Design review of a minibinder against a Corynebacterium DUF3168 protein

The target was a DUF3168 domain-containing protein from Corynebacterium.

Target sequence: MIQEIIDHVLAALKGAEIPATADVRNISAPGCFVTVTKILADVALSGSYTAEGSITCVVKDLGGLQDIKNLSGLADKVIPALHAANVWVKSVDTNHQATPPTGGTLPAIRINYEVAL

Starting binder: SLRAAQLKEIEKHERLFARHLPEVAGIIREAFRKVKEALREDAFNVDEAAAELFDEFLEKLRRAGVSDDHVEQVRQFTENLIRFFREAAAKA

This is the structural model for those sequences.
């Protein structure tokens, strides 16, 4: 269930040639880190379930306006890739940071998504 | 069965849209009811379903005040659904 959802979202991103991982130790910049935050019990029962999660997209810290440009460019690739895979974009947190285990804090956006599988 | 897979995919889209756009749930359910009815009556035609889901349905959402961003996201998802139907028809 959770792994199936992660694999679906990763496939959507990788299919669009966007580096993506669900392992925080493998985060690369530019790239996306995929999580599942909630599984909704859907008793309306067409044999599917609904999941919520977040995708943290990071870029290299080049400073100032360049980081904003690079994050915008990454979002412009990520969002259509999600839509093509039936991943609904709920919101985008534009004032975000990510701190992988190594490499320090990176400029980020966080995309909050929902998908039914 | 093919019909069961088509109905399941239709219902997944309908529920997704109704959950995120509850103020227009009636419009969503009516549009998808027409498509489901055609499928159940063995009268399903993908081009007619596309016209209902792209031309009439999206216009009703716009007239009901749904934001351009939400209409665009609905449009992209209905395009995915129509692609699914066309791929299924090609296998038949």
């Amino acid at each position: 269930m959770i792994q199936e959802i992660i694999d679906h979202v990763l496939a959507a991103l990788k299919g669009a040639e966007i580096p993506a991982t669900a392992d925080v130790r493998n985060i690369s910049a530019p790239g996306c880190f995929v999580t599942v935050t909630k599984i909704l019990a859907d008793v309306a029962l067409s044999g599917s379930y609904t999941a919520e999660g977040s995708i943290t997209c990071v870029v290299k810290d080049l400073g100032g306006l360049q980081d904003i440009k690079n994050l915008s460019g990454l979002a412009d690739k990520v969002i259509p890739a999600l839509h093509a895979a039936n991943v609904w974009v709920k919101s985008v947190d534009t004032n975000h940071q990510a701190t992988p285990p190594t490499g320090g804090t990176l400029p980020a956006i966080r995309i909050n998504y929902e998908v039914a599988l | 069965s093919l019909r069961a897979a088509q109905l399941k995919e239709i219902e997944k889209h309908e529920r997704l849209f109704a959950r995120h756009l509850p103020e227009v749930a009636g419009i969503i359910r009516e549009a998808f009811r027409k498509v489901k009815e055609a499928l159940r009556e063995d009268a399903f035609n993908v081009d007619e379903a596309a016209a209902e889901l792209f031309d009439e349905f999206l216009e009703k959402l716009r007239r009901a005040g749904v934001s351009d961003d939400h209409v665009e996201q609905v449009r992209q998802f209905t395009e995915n659904l129509i692609r699914f139907f066309r791929e299924a028809a090609a296998k038949a």

Nothing was measured in a lab; every structure and outcome here was a computed prediction.

1. The first candidate carried p.Lys8Leu/p.Lys12Tyr in binder helix 1, where Lys8 had grazed target Ser46 and Lys12 had rested against target Ala116 and Leu117. The pair seemed to diminish predicted affinity, so the starting design remained the current lead. Leu8 made no lasting contact, while Tyr12 hydrogen-bonded to the target's Asn86 backbone but left Leu117, possibly a poor trade.

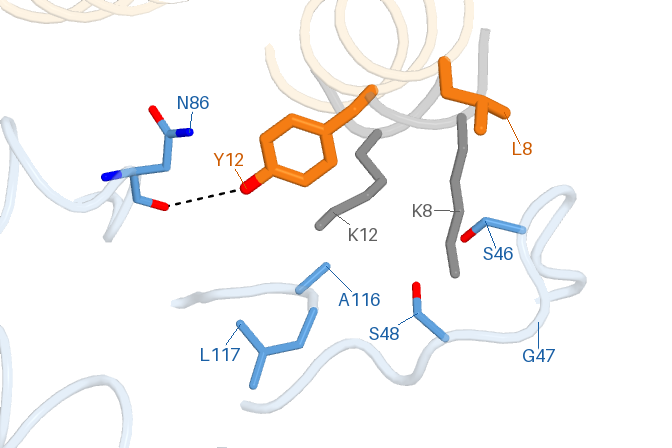
The p.Lys8Leu/p.Lys12Tyr sites, with old side chains gray, new ones orange, and target residues, including Ser46, Asn86, Ala116 and Leu117, blue. In every panel, a dashed line is a polar contact in that particular model; a bond that most other predictions lack is treated as absent in the text.

2. Before p.Phe17Tyr/p.Phe77Met, both phenylalanines touched target Trp88, and Phe77, in binder helix 4, also covered target His83, Asn86 and Val87. The variant was predicted to bind about equally and was not kept. Tyr17 only brushed Trp88, but Met77 retained all four partners, suggesting that a flexible nonpolar chain could stand in for the ring.

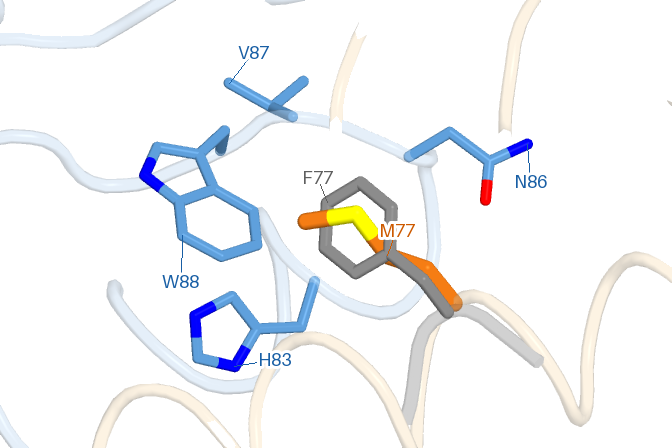
The p.Phe77Met site beside target His83, Asn86, Val87 and Trp88.

3. Replacement p.Gln73Tyr changed a helix 4 glutamine that lay against target His83 and Trp88 and hydrogen-bonded to His83 and the Val89 backbone. This binder fell far short of the current lead in the prediction. Tyr73 kept those contacts, but binder Val74 and Gln76 lost their packing, so the larger ring may have displaced its neighbours.

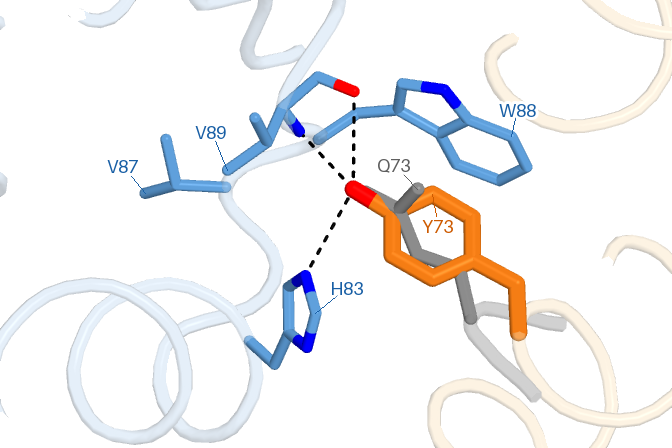
The p.Gln73Tyr site with target His83, Trp88 and Val89.

4. In p.Asp69Phe, the original helix 4 aspartate had no stable target partner. What the replacement did was boost predicted binding, and this candidate became the current lead. Phe69 settled against target Val89. Covering that nonpolar side chain probably outweighed losses elsewhere, including the salt bridge from binder Arg15 to target Asp42.

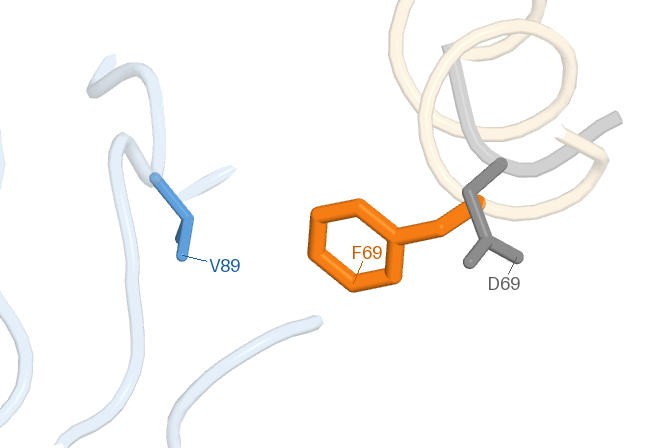
The p.Asp69Phe site beside target Val89.

5. Next came p.Lys12Arg/p.Leu16Phe in helix 1. Lys12 had touched target Ala116 and bonded to its backbone, and Leu16 had leaned on target Trp88. The pair appeared to lower computed affinity and was dropped. Arg12 kept the backbone bond and reached target Leu45, while Phe16 spread across target Trp88, Glu114, Val115 and Ala116. These broader contacts did not explain the decline.

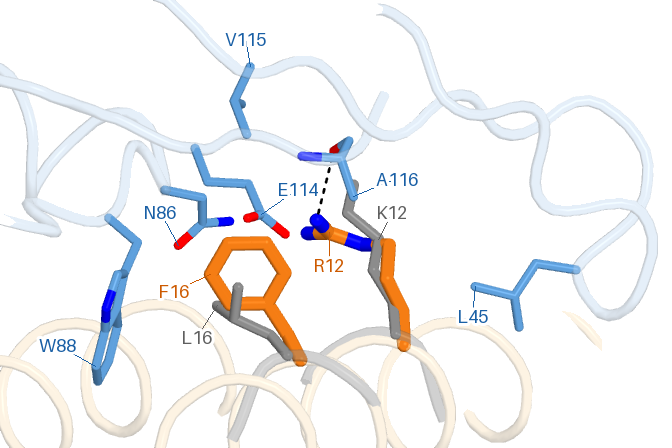
The p.Lys12Arg/p.Leu16Phe sites with target Leu45, Trp88, Glu114 and Ala116.

6. Replacement p.Arg19Asp reversed the charge of a helix 1 residue salt-bridged to target Glu114. The variant was expected to bind worse. Asp19 found no lasting partner, probably because the target's glutamate repelled it.

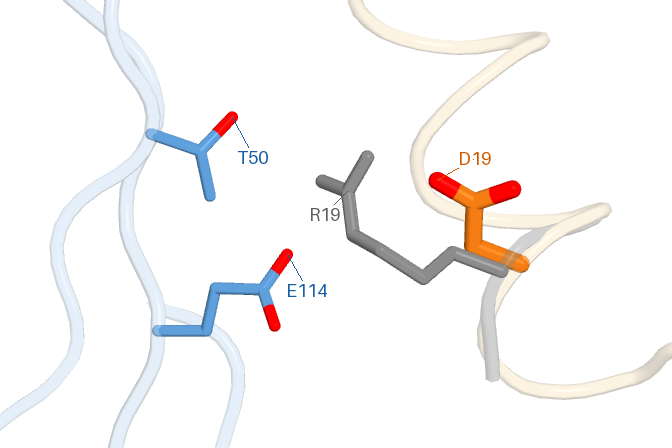
The p.Arg19Asp site near target Thr50 and Glu114.

7. Candidate p.Gln73Arg/p.Phe77Tyr altered two helix 4 residues that together contacted target His83 and Asn86 through Val89. In modelled binding, it greatly underperformed the current lead. The binder could not be placed reliably, leaving the new contacts and each replacement's share unknown.

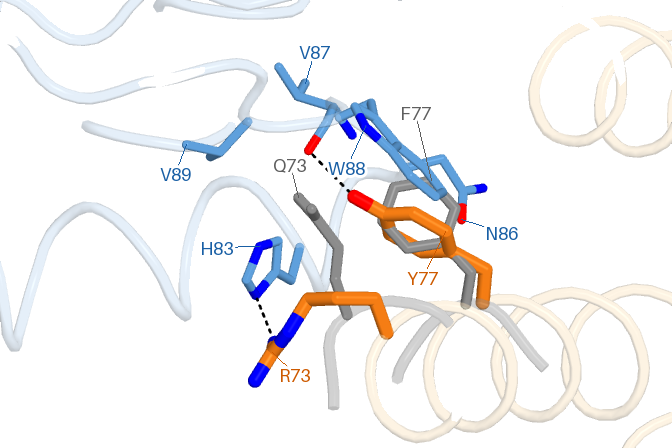
The p.Gln73Arg/p.Phe77Tyr sites with target His83, Asn86, Trp88 and Val89.

8. With p.Phe77Tyr/p.Asn80Trp, the ring beside target Trp88 changed along with a helix 4 asparagine that hydrogen-bonded to target Asn86 and the His83 backbone. The effect was to reduce predicted binding sharply. No dependable arrangement emerged; two enlarged side chains may have crowded this patch.

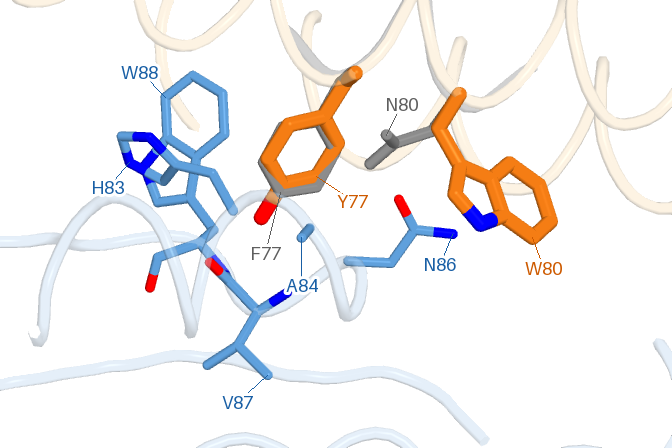
The p.Phe77Tyr/p.Asn80Trp sites with target His83, Ala84, Asn86 and Trp88.

9. The pair p.Lys12Glu/p.Phe77Tyr replaced the lysine on target Ala116 and the ring over target His83 and Asn86 through Trp88. It seemed to diminish computed affinity greatly. Glu12 held no steady contact, and Tyr77 bonded to the target backbone from Asn86 to Trp88 but left His83. The new bonds may not have repaid the cost of burying a hydroxyl.

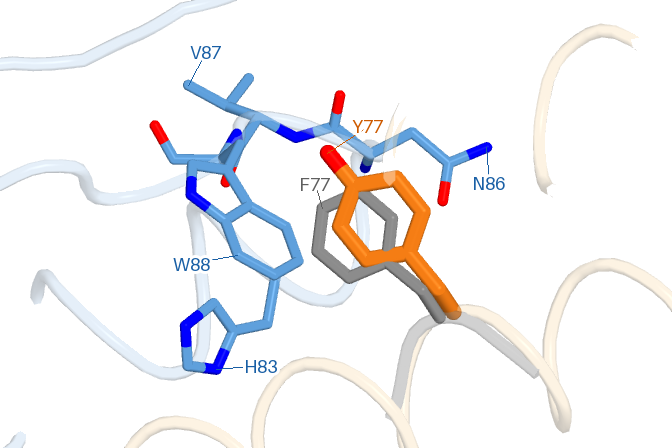
The p.Phe77Tyr site beside target His83, Asn86, Val87 and Trp88.

10. Before p.His20Asn/p.Asp47Ala, His20 in helix 1 touched target Trp88, Lys90 and Glu114, hydrogen-bonding to the last, while Asp47 in helix 3 had no regular partner. The variant was predicted to bind better and became the current lead. Asn20 hydrogen-bonded to all three, and binder Leu21 reached Trp88. Ala47 stayed out of contact, making the compact amide the likelier cause, though neither replacement was tested alone.

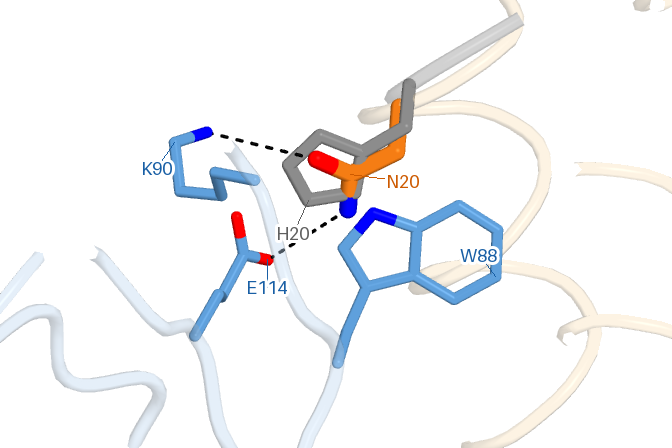
The p.His20Asn site with target Trp88, Lys90 and Glu114.

11. Candidate p.Phe17Lys/p.Phe69Ala exchanged the binder rings lying on target Trp88 and Val89, respectively. Its predicted binding trailed the current lead by a wide margin. Its placement was uncertain, but removing nonpolar cover from both helices was a plausible cause.

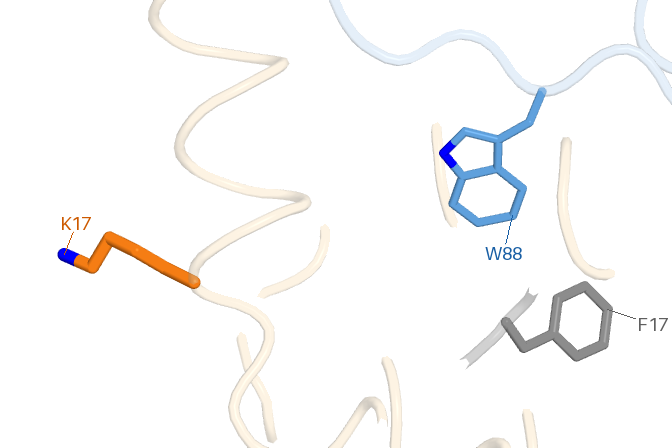
The p.Phe17Lys site near target Trp88, with the variant overlaid on the earlier design's pose.

12. In p.Arg19Lys/p.Leu21Phe, the old arginine had touched target Leu40 and salt-bridged Glu52 and Glu114, and the loop leucine had met target Trp88. The variant bound far worse, according to the prediction. Lys19 kept both bridges but left Leu40, Phe21 still met Trp88, and binder Asn20 lost its bond to target Lys90. These modest shifts did not fully explain the drop.

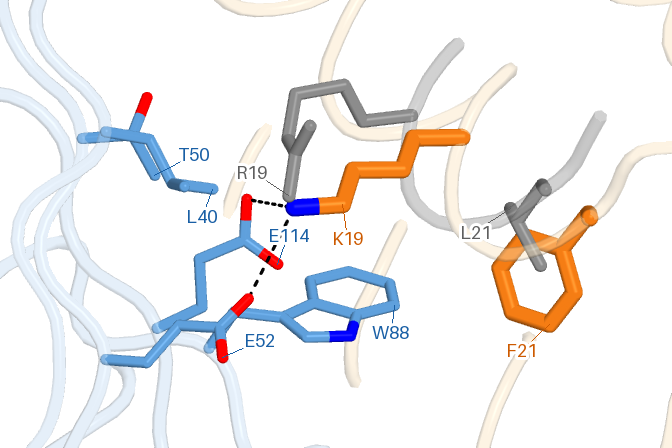
The p.Arg19Lys/p.Leu21Phe sites with target Leu40, Glu52, Trp88 and Glu114.

13. Replacement p.Asn80Gln lengthened the binder amide bonded to target Asn86 and the His83 backbone. It appeared to cut modelled affinity severely. Gln80 kept the backbone bond and touched target Ala84 but lost Asn86, suggesting that bridging both partners required asparagine's shorter reach.

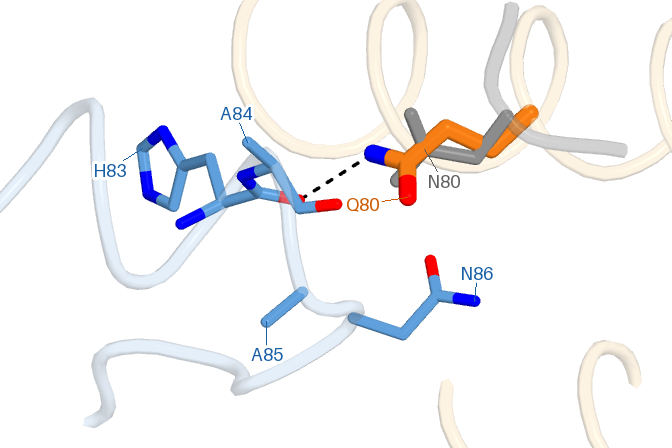
The p.Asn80Gln site beside target His83, Ala84 and Asn86.

14. Before p.Glu9Tyr/p.Phe77Tyr, Glu9 in helix 1 skimmed target Asn86, and Phe77 covered target His83 and Asn86 through Trp88. The variant was computed to bind much worse. Tyr9 bonded to Asn86, while Tyr77 again gained backbone bonds and lost His83. Every candidate with Tyr77 had fallen steeply, which implicated the hydroxyl without isolating it.

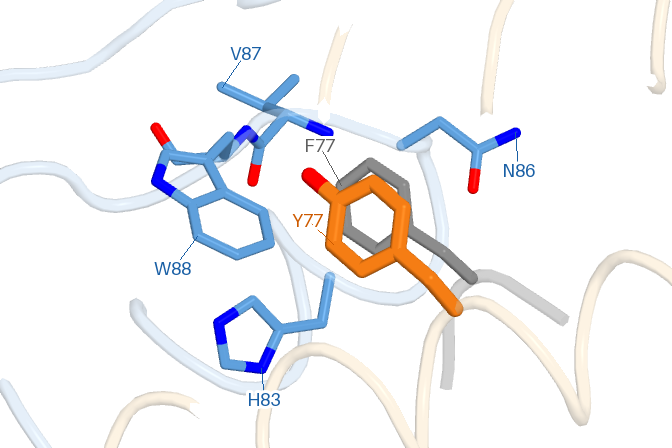
The p.Phe77Tyr site with target His83, Asn86, Val87 and Trp88.

15. Candidate p.His13Phe/p.His70Asp replaced histidines in helices 1 and 4 that grazed target Asn86 and Trp88, respectively. It was predicted to outbind the current lead and took its place. Phe13 lay against Asn86 and Asp70 remained marginal, while binder Asn20 lost its Trp88 hydrogen bond and binder Asn80 its Asn86 packing. The ring's fuller contact may have helped, but the replacements were not separated.

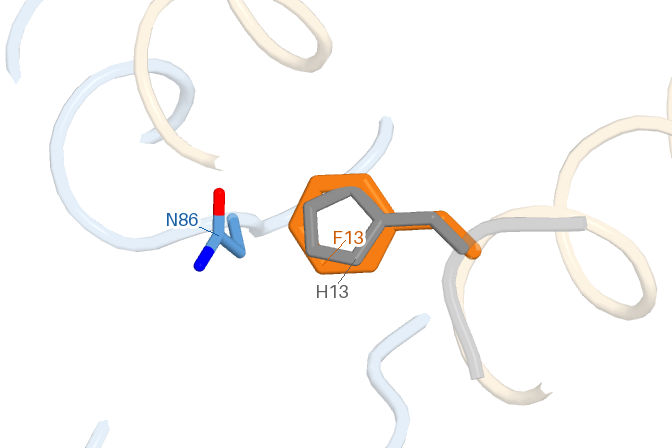
The p.His13Phe site beside target Asn86.

16. The pair p.Gln73Tyr/p.Asn80Phe put rings in place of the helix 4 amides bonded to target His83, Asn86 and Val89. What it did was reduce expected binding drastically. No trustworthy complex resulted, consistent with the earlier setbacks from enlarging either residue alone.

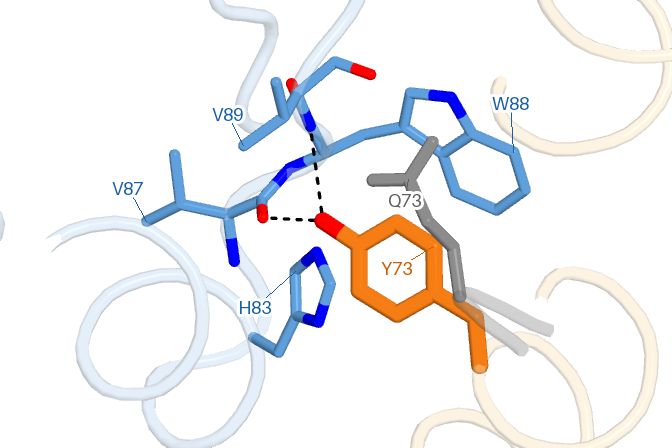
The p.Gln73Tyr site near target His83, Val87, Trp88 and Val89.

17. Replacement p.Phe17Leu changed a helix 1 ring resting on target Trp88. It seemed to leave predicted affinity intact and was not carried forward. Leu17 held the same contact, suggesting that nonpolar bulk sufficed without aromaticity.

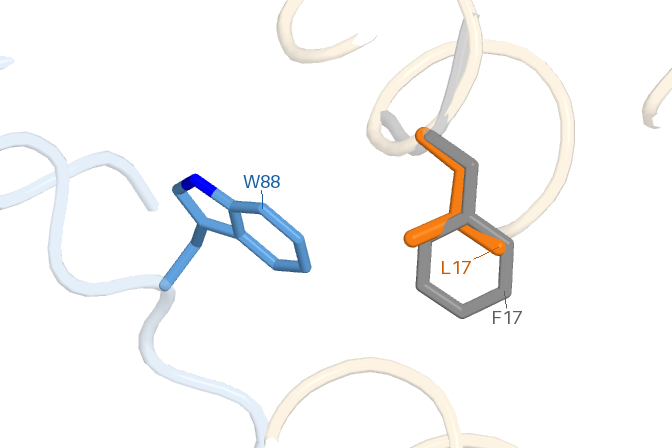
The p.Phe17Leu site beside target Trp88.

18. In p.Leu16Ser/p.Val74His, both original residues pressed against target Trp88, from helices 1 and 4. The variant was predicted to bind worse and was set aside. Ser16 hydrogen-bonded to Trp88 and His74 still touched it, but binder Leu21 lost that contact and binder Asn20 lost its bonds to target Lys90 and Glu114. Polar groups probably loosened the cluster around the tryptophan.

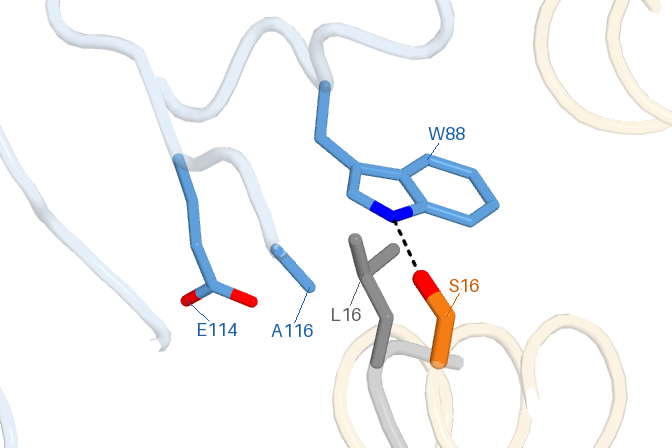
The p.Leu16Ser site with target Trp88, Glu114 and Ala116.

The best design overall was candidate 15, carrying p.His13Phe/p.His20Asn/p.Asp47Ala/p.Asp69Phe/p.His70Asp. It was predicted to bind far better than the start, with a confidently modelled interface.

Final binder: SLRAAQLKEIEKFERLFARNLPEVAGIIREAFRKVKEALREDAFNVAEAAAELFDEFLEKLRRAGVSDFDVEQVRQFTENLIRFFREAAAKA

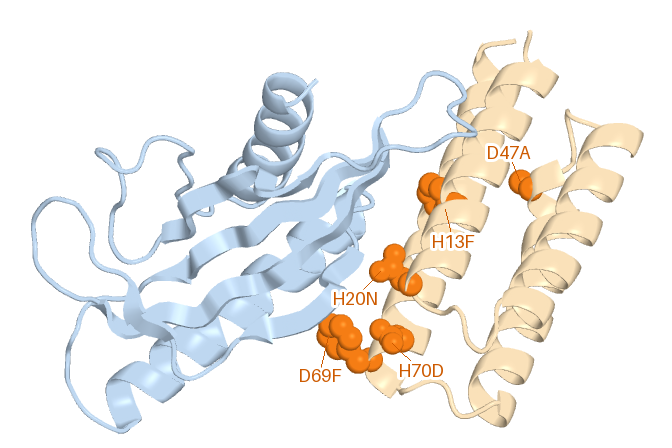
The whole final complex, with the target pale blue, the binder pale orange and the changed side chains as orange spheres.

The predictions favored a largely nonpolar cradle around target Trp88, built from binder Leu16, Phe17, Leu21, Val74 and Phe77. Leucine was tolerated at binder position 17, as was Tyr17 together with Met77. Binder Phe69, finally lying on target Ile79 and Val89, gave the only gain traced to one replacement; binder Phe13, on target Asn86, arrived in a favorable pair.

For polar contacts, the predictions preferred amides of particular lengths: binder Gln73 for target His83 and the Val89 backbone, binder Asn80 for target Asn86 and the His83 backbone, and probably binder Asn20 for target Lys90 and Glu114. They also favored binder Arg19 facing target Glu114. They disfavored larger side chains at binder positions 73 and 80, an acid at 19 and, on paired evidence only, tyrosine at 77 or changes to Lys12 and Leu16. Extra contacts alone were no assurance of better predicted binding.